# Changing a minibinder against a TerD domain-containing protein

The target is a TerD domain-containing protein from Fibrella aestuarina, possibly just one domain of it. The binder is a helical miniprotein of 68 residues.

Target sequence: MAGLFSAQFSHSTNSVMYKLEKGENIALLKEGDAGAEKIKIGLGWKEGAFDIDVYGLVVNASDSKGLTLENTYYFGNVDGKGTSSNTAYGGILVNQQAVNDRILQTQPIAITKDNLTGKGAGDDEVLYINANNLPKDKKIIVALIIYKAAERRQNFGQVEDAYCRFPGDGEDIQYDLAEEFSKQTGVVMCEFYWKGDQLKGKAIGRGFIGDLNTIAADYR

Starting binder: MKKLTEEEKKQLIKEAEIFVQIVSILAGNNDSSPLEEVKKKFEEADDEDFEKLREEAIKKAKELLAKQ

Here is the predicted structure of the unmutated complex.
């Protein structure tokens, strides 16, 4: 009777997970609160032959425009200047968390592979948010995109168990991507925006056909 | 000197291609020639040149964007 709300969807050591529905939002930390400098957003999918990348796009909250190179975040552009996450800071930092912390000193977003220890399945990718570096007139759009999907005849209808996971009050909150993306090669999973001094996250789940160029043209 | 794995080569190509594409679209340019040039350079290159080619693609794309 009550088995659906906890154990079946647990991906963490606390074993309890609340399901967020498409279009619902949650409150995250306020600017200046403890932990607001490194809010963890998990992203994952069932392993397969897909080369899925996570993109963080910082745009004007009012019209979703104003995307620039400097506010397009992904593994190959962690600083807006074409620096790869693998070589950030000249390869001096061998600890990925140290690299993420350095990026977050000046950037609103750091994206990395998740290397969860000890408990089996972890998130495939992690997006960290420093709310203190996100201007109040901006929002973050988070997308998953299959690299070379058209060439490889791949789409999100073939990708199982795609999700994004938000920190909750004592439990993780998870949005599971619904079916119906049988032609879509990219999905806007969620977005993060200000309401007053409160950072909020929203489950989106909007599919598109194309790649980063396709959606970046809309946000330009 | 350094031998790249196939995964490392694919990663460097992917980084260069995505960067050149995004810069082109943000500059309002639908010309695919810069991307095709990058692909061709990697096809013709020795392993030891891949890291340099990635950096050159990044630099050239940034220079083109700066002219806007």
């Amino acid at each position: 009777m009550a088995g659906l709300f906890s154990a079946q969807f647990s991906h963490s050591t606390n074993s309890v997970m609340y399901k967020l529905e498409k279009g619902e939002n949650i409150a995250l930390l306020k600017e200046g609160d403890a932990g607001a400098e490194k809010i963890k957003i998990g992203l994952g999918w069932k392993e397969g032959a897909f080369d899925i990348d996570v993109y963080g796009l910082v745009v004007n909250a009012s019209d979703s425009k104003g995307l620039t190179l400097e506010n397009t975040y992904y593994f190959g552009n962690v600083d807006g200047k074409g620096t790869s996450s693998n070589t950030a800071y000249g390869g001096i930092l061998v600890n990925q968390q140290a690299v993420n912390d350095r990026i977050l000193q000046t950037q609103p977003i750091a994206i990395t592979k998740d290397n969860l220890t000890g408990k089996g399945a972890g998130d495939d990718e992690v997006l960290y948010i420093n709310a203190n570096n996100l201007p109040k007139d901006k929002k973050i759009i988070v997308a998953l995109i299959i690299y070379k999907a058209a060439e490889r005849r791949q789409n999100f209808g073939q990708v199982e168990d795609a999700y994004c996971r938000f920190p909750g009050d004592g439990e993780d909150i998870q949005y599971d991507l619904a079916e119906e993306f049988s032609k879509q090669t990219g999905v806007v999973m969620c977005e993060f925006y200000w309401k007053g001094d409160q950072l909020k996250g929203k489950a989106i789940g909007r599919g598109f056909i194309g790649d980063l160029n396709t959606i970046a043209a809309d946000y330009r | 000197m350094k031998k790249l794995t196939e995964e490392e080569k694919k990663q460097l190509i992917k980084e260069a291609e995505i960067f050149v594409q995004i810069v082109s679209i943000l500059a309002g340019n639908n010309d695919s020639s810069p991307l095709e040039e990058v692909k061709k350079k990697f096809e013709e290159a020795d392993d030891e040149d891949f890291e340099k080619l990635r950096e050159e693609a990044i630099k050239k794309a940034k220079e083109l964007l700066a002219k806007q």

The site combines the target's aromatic Y74, F75 and Y147, aliphatic L67, L69 and L212, acidic D51 and D53, and a polar stretch around S84. The binder meets it mainly with helix 1, supported by helix 3. Every structure and binding effect described here is a computational prediction, not a measurement.

Each mutant is built on the best design so far, called the current lead, and compared with it.

## I22→L/S24→N

Binder I22 packs against target L212, while binder S24 has no steady partner. This mutant shows a predicted loss of affinity and is set aside.

L22 adds target L69 and T72 to its neighbours, and N24 stays unengaged. However, binder E15 and R54 lose their hydrogen bonds to target S84 and G82, which may outweigh the extra packing.

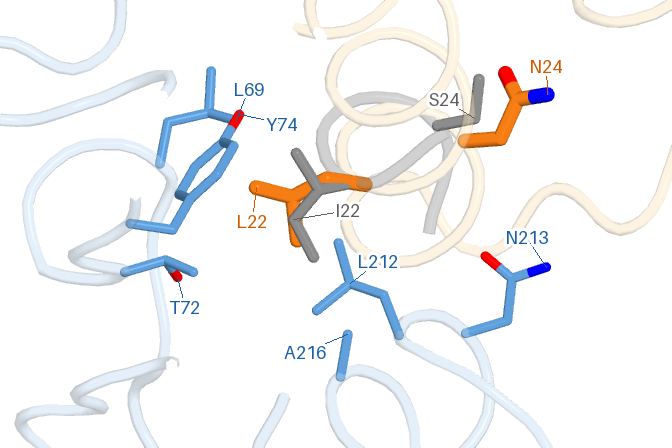
I22→L/S24→N near target L69, T72 and L212, with old side chains in gray, new ones in orange and target residues in blue. Dashes in these pictures mark polar contacts in a single prediction; some don't hold up in repeat predictions, and the text doesn't count them.

## E17→S/L65→Q

Binder E17 hydrogen-bonds to target Y147, and binder L65, on helix 3, rests against target L69. With both changed, the complex is likely much looser than with the current lead.

Each new residue only grazes its partner. Serine is probably too short to reach the tyrosine, and polar glutamine is a poor match for a leucine surface, though either change could dominate.

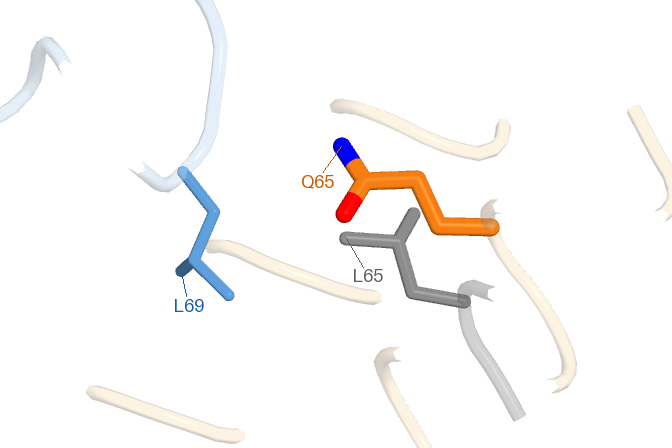
L65→Q beside target L69.

## I22→L/V23→G

Binder I22 touches target L212, and its neighbour V23 touches target L69. Basically, I22→L/V23→G pushes predicted binding upward, and this mutant becomes the current lead.

L22 now packs against target L69 and T72, while G23 hardly reaches L69. Further along the helix, binder Q11 gains hydrogen bonds to target S84, S85 and N86. Since the same leucine fared worse alongside S24→N, its context seems to matter: removing the valine side chain may let the helix settle differently.

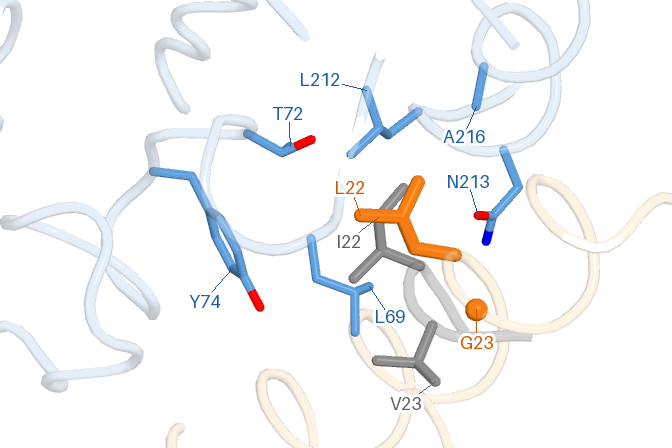
I22→L/V23→G near target L69, T72 and L212.

## I18→P/A27→K

Binder I18 nestles among target Y74, F75 and L212, whereas binder A27 makes no lasting contact. The computed outcome is a large loss of binding, so neither change is kept.

P18 no longer touches F75, K27 finds no partner, and binder Q11 loses its new hydrogen bonds. Proline lacks the backbone NH that a helix needs, so distortion of helix 1 is a plausible cause.

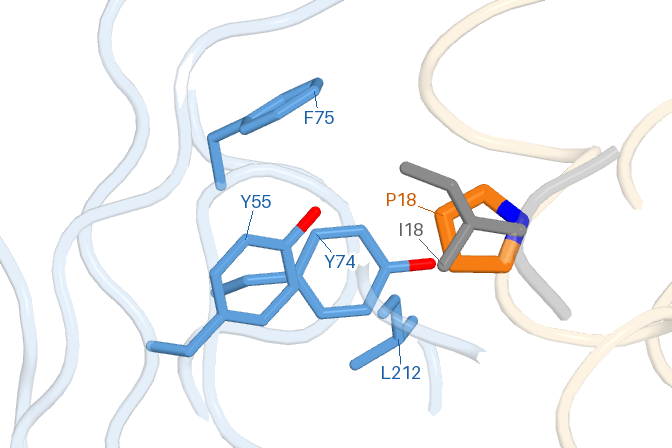
I18→P among target Y55, Y74, F75 and L212.

## E15→I/L22→F

Binder E15 lies against target F75 and G76 and hydrogen-bonds to S84. Binder L22 contacts target L69 and T72. Here, predicted binding goes down sharply.

F22 reaches further, adding target L67, L212 and A216. But I15 cannot hydrogen-bond through its side chain, and binder Q11 loses its hold on target F75, S84 and S85. Broader hydrophobic contact apparently fails to make up for a weakened polar patch, and the larger ring may itself displace the helix.

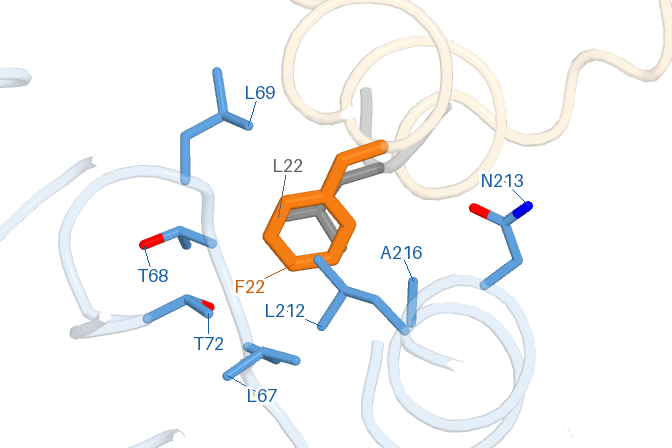
L22→F among target L67, L69, T72, L212 and A216.

## L22→V/K62→M

Binder L22 sits on target L69 and T72, while binder K62 only brushes target L69 and E70. After these changes, the modelled affinity is much lower.

V22 keeps L69 and picks up L212 but loses T72, and M62 remains marginal. Binder Q11 also loses its bond to target S84. Valine is shorter than leucine and branches next to the backbone, so it may fill this space less well.

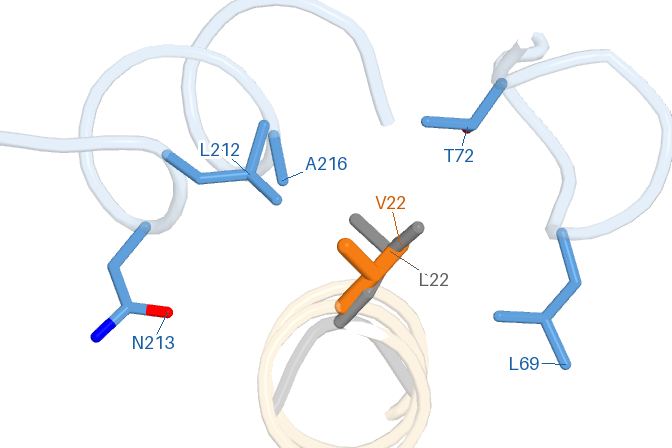
L22→V near target L69, T72 and L212.

## Q21→K/L22→I

Binder Q21 hydrogen-bonds to target N213, next to where binder L22 meets target L69 and T72. This mutant gives a large predicted loss of affinity, and the current lead stays.

K21 trades the hydrogen bond for a salt bridge with target D211, and I22 contacts L69, T72 and L212. Binder Q11 again lets go of target S84, but the contacts do not explain so large a drop. A new salt bridge is no guarantee of improvement.

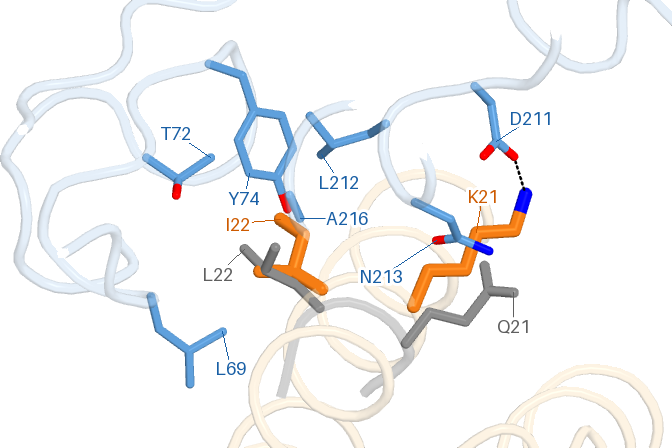
Q21→K/L22→I near target L69, T72, D211, L212 and N213.

## F19→V/I25→A

Binder F19 packs against target Y74 and G76, and binder I25 against target N213, A216 and A217. The complex bearing these smaller side chains is likely tighter, and the mutant becomes the current lead.

V19 barely reaches the target, and A25 keeps only N213. Their neighbours gain, however: binder I18 packs against target Y147, binder Q21 hydrogen-bonds to target D211, and binder L26 reaches target A216. Trimming bulk may let the helix seat better, although the two changes cannot be credited separately.

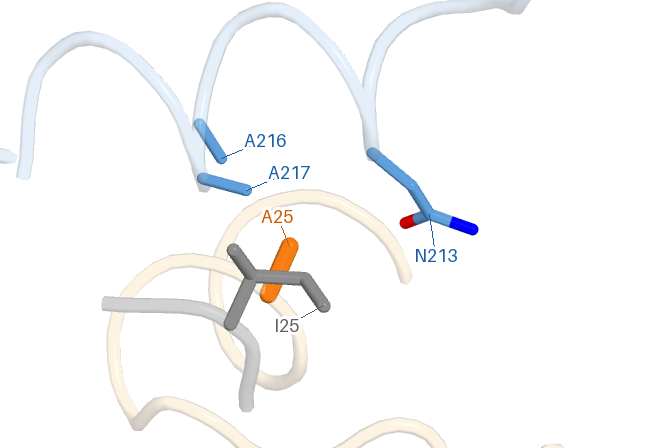
I25→A beside target N213, A216 and A217.

## E15→S/A61→W

Binder E15 contacts target F75 and G76 and bonds to S84, while binder A61 packs against target L69. Together, the changes push predicted binding downward.

S15 retains only F75, and binder Q11 loses its bonds to target S85 and N86. Despite its size, W61 only skims L69. Serine probably lacks the reach to support the polar patch, and tryptophan may not fit where alanine did.

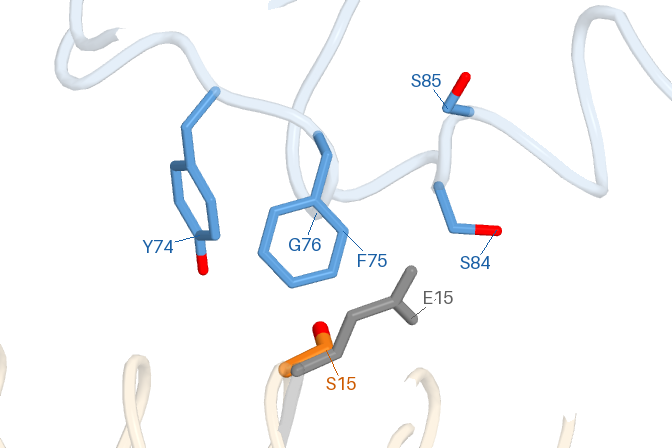
E15→S near target F75, G76 and S84.

## E17→M/S24→L

Binder E17 hydrogen-bonds to target Y147, and binder S24 has no steady contact. The predicted outcome is no real change in binding, so the current lead is retained.

M17 scarcely touches Y147, L24 engages nothing, and binder Q11 loses its bond to target S85. The tyrosine hydrogen bond thus looks dispensable here. That hints that L65→Q contributed to the earlier loss with E17→S, though serine and methionine need not behave alike.

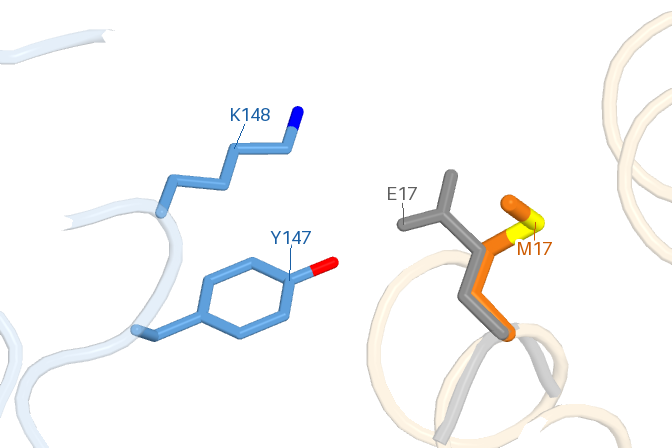
E17→M beside target Y147 and K148.

## E15→L/E17→D

These binder glutamates hydrogen-bond to the target, E15 to S84 and E17 to Y147. For this pair, computed binding falls steeply.

D17 preserves the bond to Y147 and packs against it. L15 keeps only F75, and binder Q11 loses target F75, S85 and N86. As with isoleucine and serine, replacing E15 coincides with disruption at Q11, suggesting that the two positions work together. Aspartate's weaker preference for helices could add to the cost.

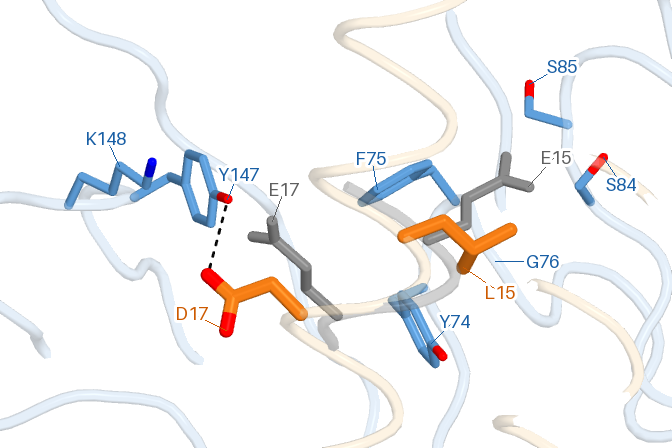
E15→L/E17→D near target F75, G76, S84 and Y147.

## Q11→R/K14→R

Binder Q11 hydrogen-bonds to target S84, S85 and N86. Binder K14 forms salt bridges with target D51 and D53 while lying against F75 and Y147. With arginine at both positions, the predicted affinity is lower.

R14 keeps the salt bridges, but R11 hydrogen-bonds only to S85. Binder I18 also loses target Y147, and binder R54 loses target G76. Glutamine can both donate and accept hydrogen bonds, which may suit this patch better than a bulkier side chain that only donates.

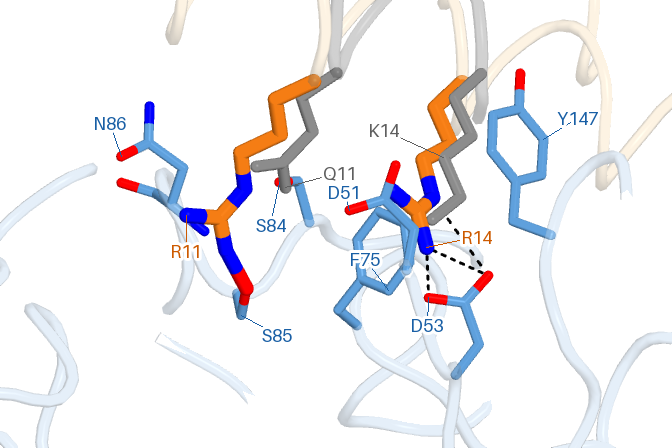
Q11→R/K14→R near target D51, D53, F75, S84, S85 and N86.

## E15→Q/R54→A

Binder E15 bonds to target S84, and binder R54 reaches from helix 3 to the backbone of target G76 and G82. This mutant shows a loss of modelled affinity.

Q15 bonds to the G76 backbone instead of S84, while A54 has no steady contact. Binder Q11 again loses target F75, S85 and N86. Even glutamate's closest neutral counterpart does not preserve the arrangement here, though removing the arginine could also be responsible.

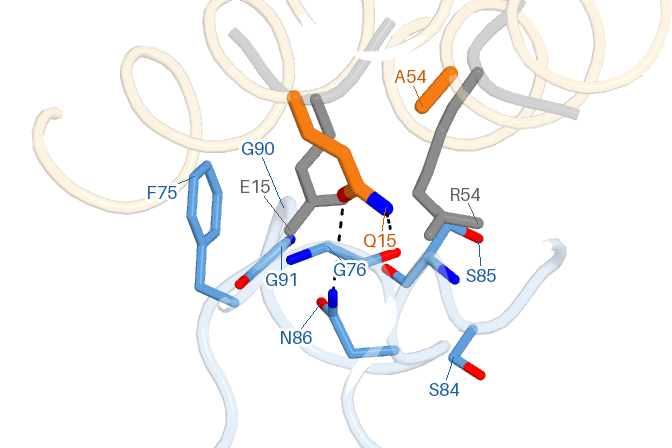
E15→Q/R54→A near target F75, G76, S84, S85 and N86.

## K14→W/L26→M

Binder K14 pairs with target D51 and D53. Binder L26 packs against target L67, T68, L69, A216 and R220. The mutant complex is likely far looser than that of the current lead.

W14 touches the same residues as lysine but forms no salt bridges, and M26 loses its packing against A216 and R220. Covering acidic groups without a countercharge is probably costly, although the methionine may share the blame.

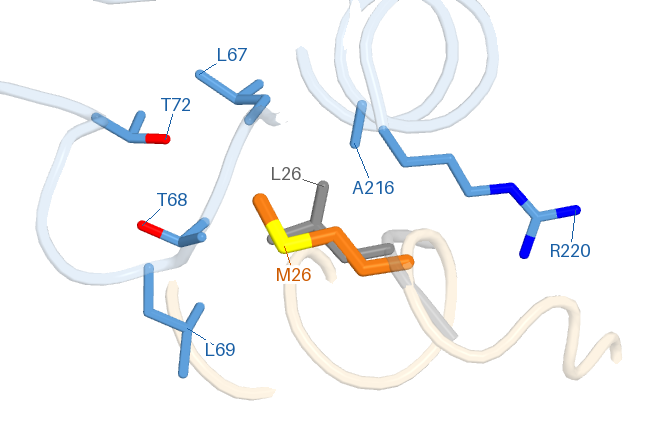
L26→M among target L67, T68, L69, A216 and R220.

## L22→N/R54→F

In the current lead, binder L22 contacts target L69, T72 and L212, and binder R54 bonds to the backbone of target G76 and G82. These changes drive predicted binding far downward.

The modelled placement is too uncertain to read contacts from. On chemical grounds, asparagine would put a polar amide among leucines, and phenylalanine cannot replace arginine's hydrogen bonds.

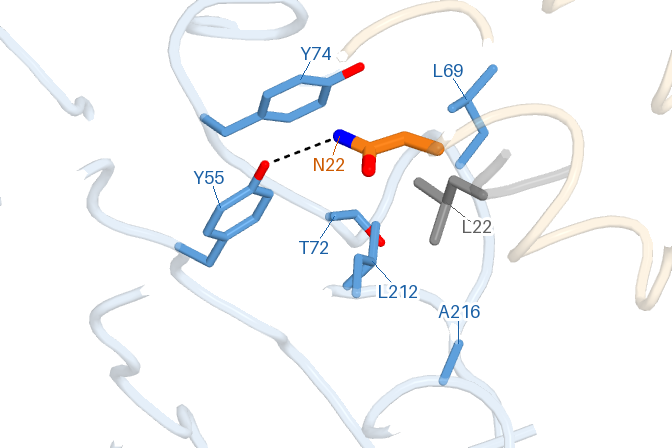
L22→N near target L69, T72 and L212.

## Q11→T/L26→K

Binder Q11 bonds to target S84, S85 and N86, while binder L26 lies between the target's L67–L69 loop and A216 and R220. The expected outcome is a large loss of binding, and the current lead stands.

T11 retains only its packing against target F75, and K26 merely brushes target A217. Threonine is probably too short for the polar patch, and lysine's charge is ill suited to a largely hydrophobic spot near an arginine. Both ends of the helix's contact surface suffer at once.

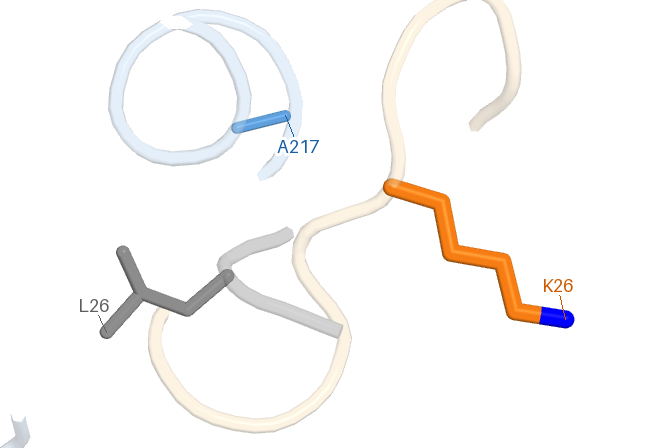
L26→K near target A217, with the old binder laid onto the new pose.

## The resulting design

The best design carries I22→L/V23→G and F19→V/I25→A. It is predicted to bind far better than the starting binder, with a confidently modelled interface.

Final binder: MKKLTEEEKKQLIKEAEIVVQLGSALAGNNDSSPLEEVKKKFEEADDEDFEKLREEAIKKAKELLAKQ

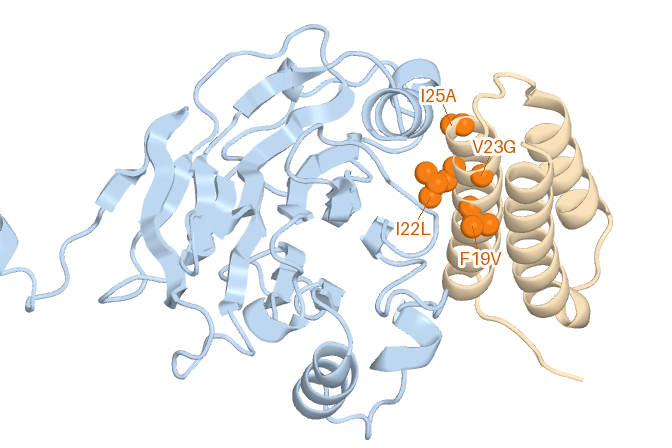
The whole final complex, with the target in pale blue, the binder in pale orange and side chains that differ from the start as orange spheres.

## What this target wants from a binder

The predictions favor a helix with polar contacts at one end and hydrophobic packing further along. Binder Q11 and E15 serve the target's S84–N86 patch, and a positive residue at binder position 14, preferably lysine, pairs with target D51 and D53. Binder I18 covers the target's aromatic cluster, L22 meets target L69, T72 and L212, and L26 fits against the target's L67–L69 loop. Binder Q21 bonds to target D211. From helix 3, binder R54 supplies hydrogen bonds to the target backbone, while A61 and L65 pack against target L69.

Around these contacts, the predictions favor smaller side chains at binder positions 19, 23 and 25, and positions 17 and 24 appear more tolerant. They argue against proline within helix 1, losing the charge at 14, replacing E15, and putting polar residues at 22, 26 or 65. Because the changes came in pairs, each single-position preference remains an inference. Overall, a well-seated helix seems to matter more than extra bulk at the interface.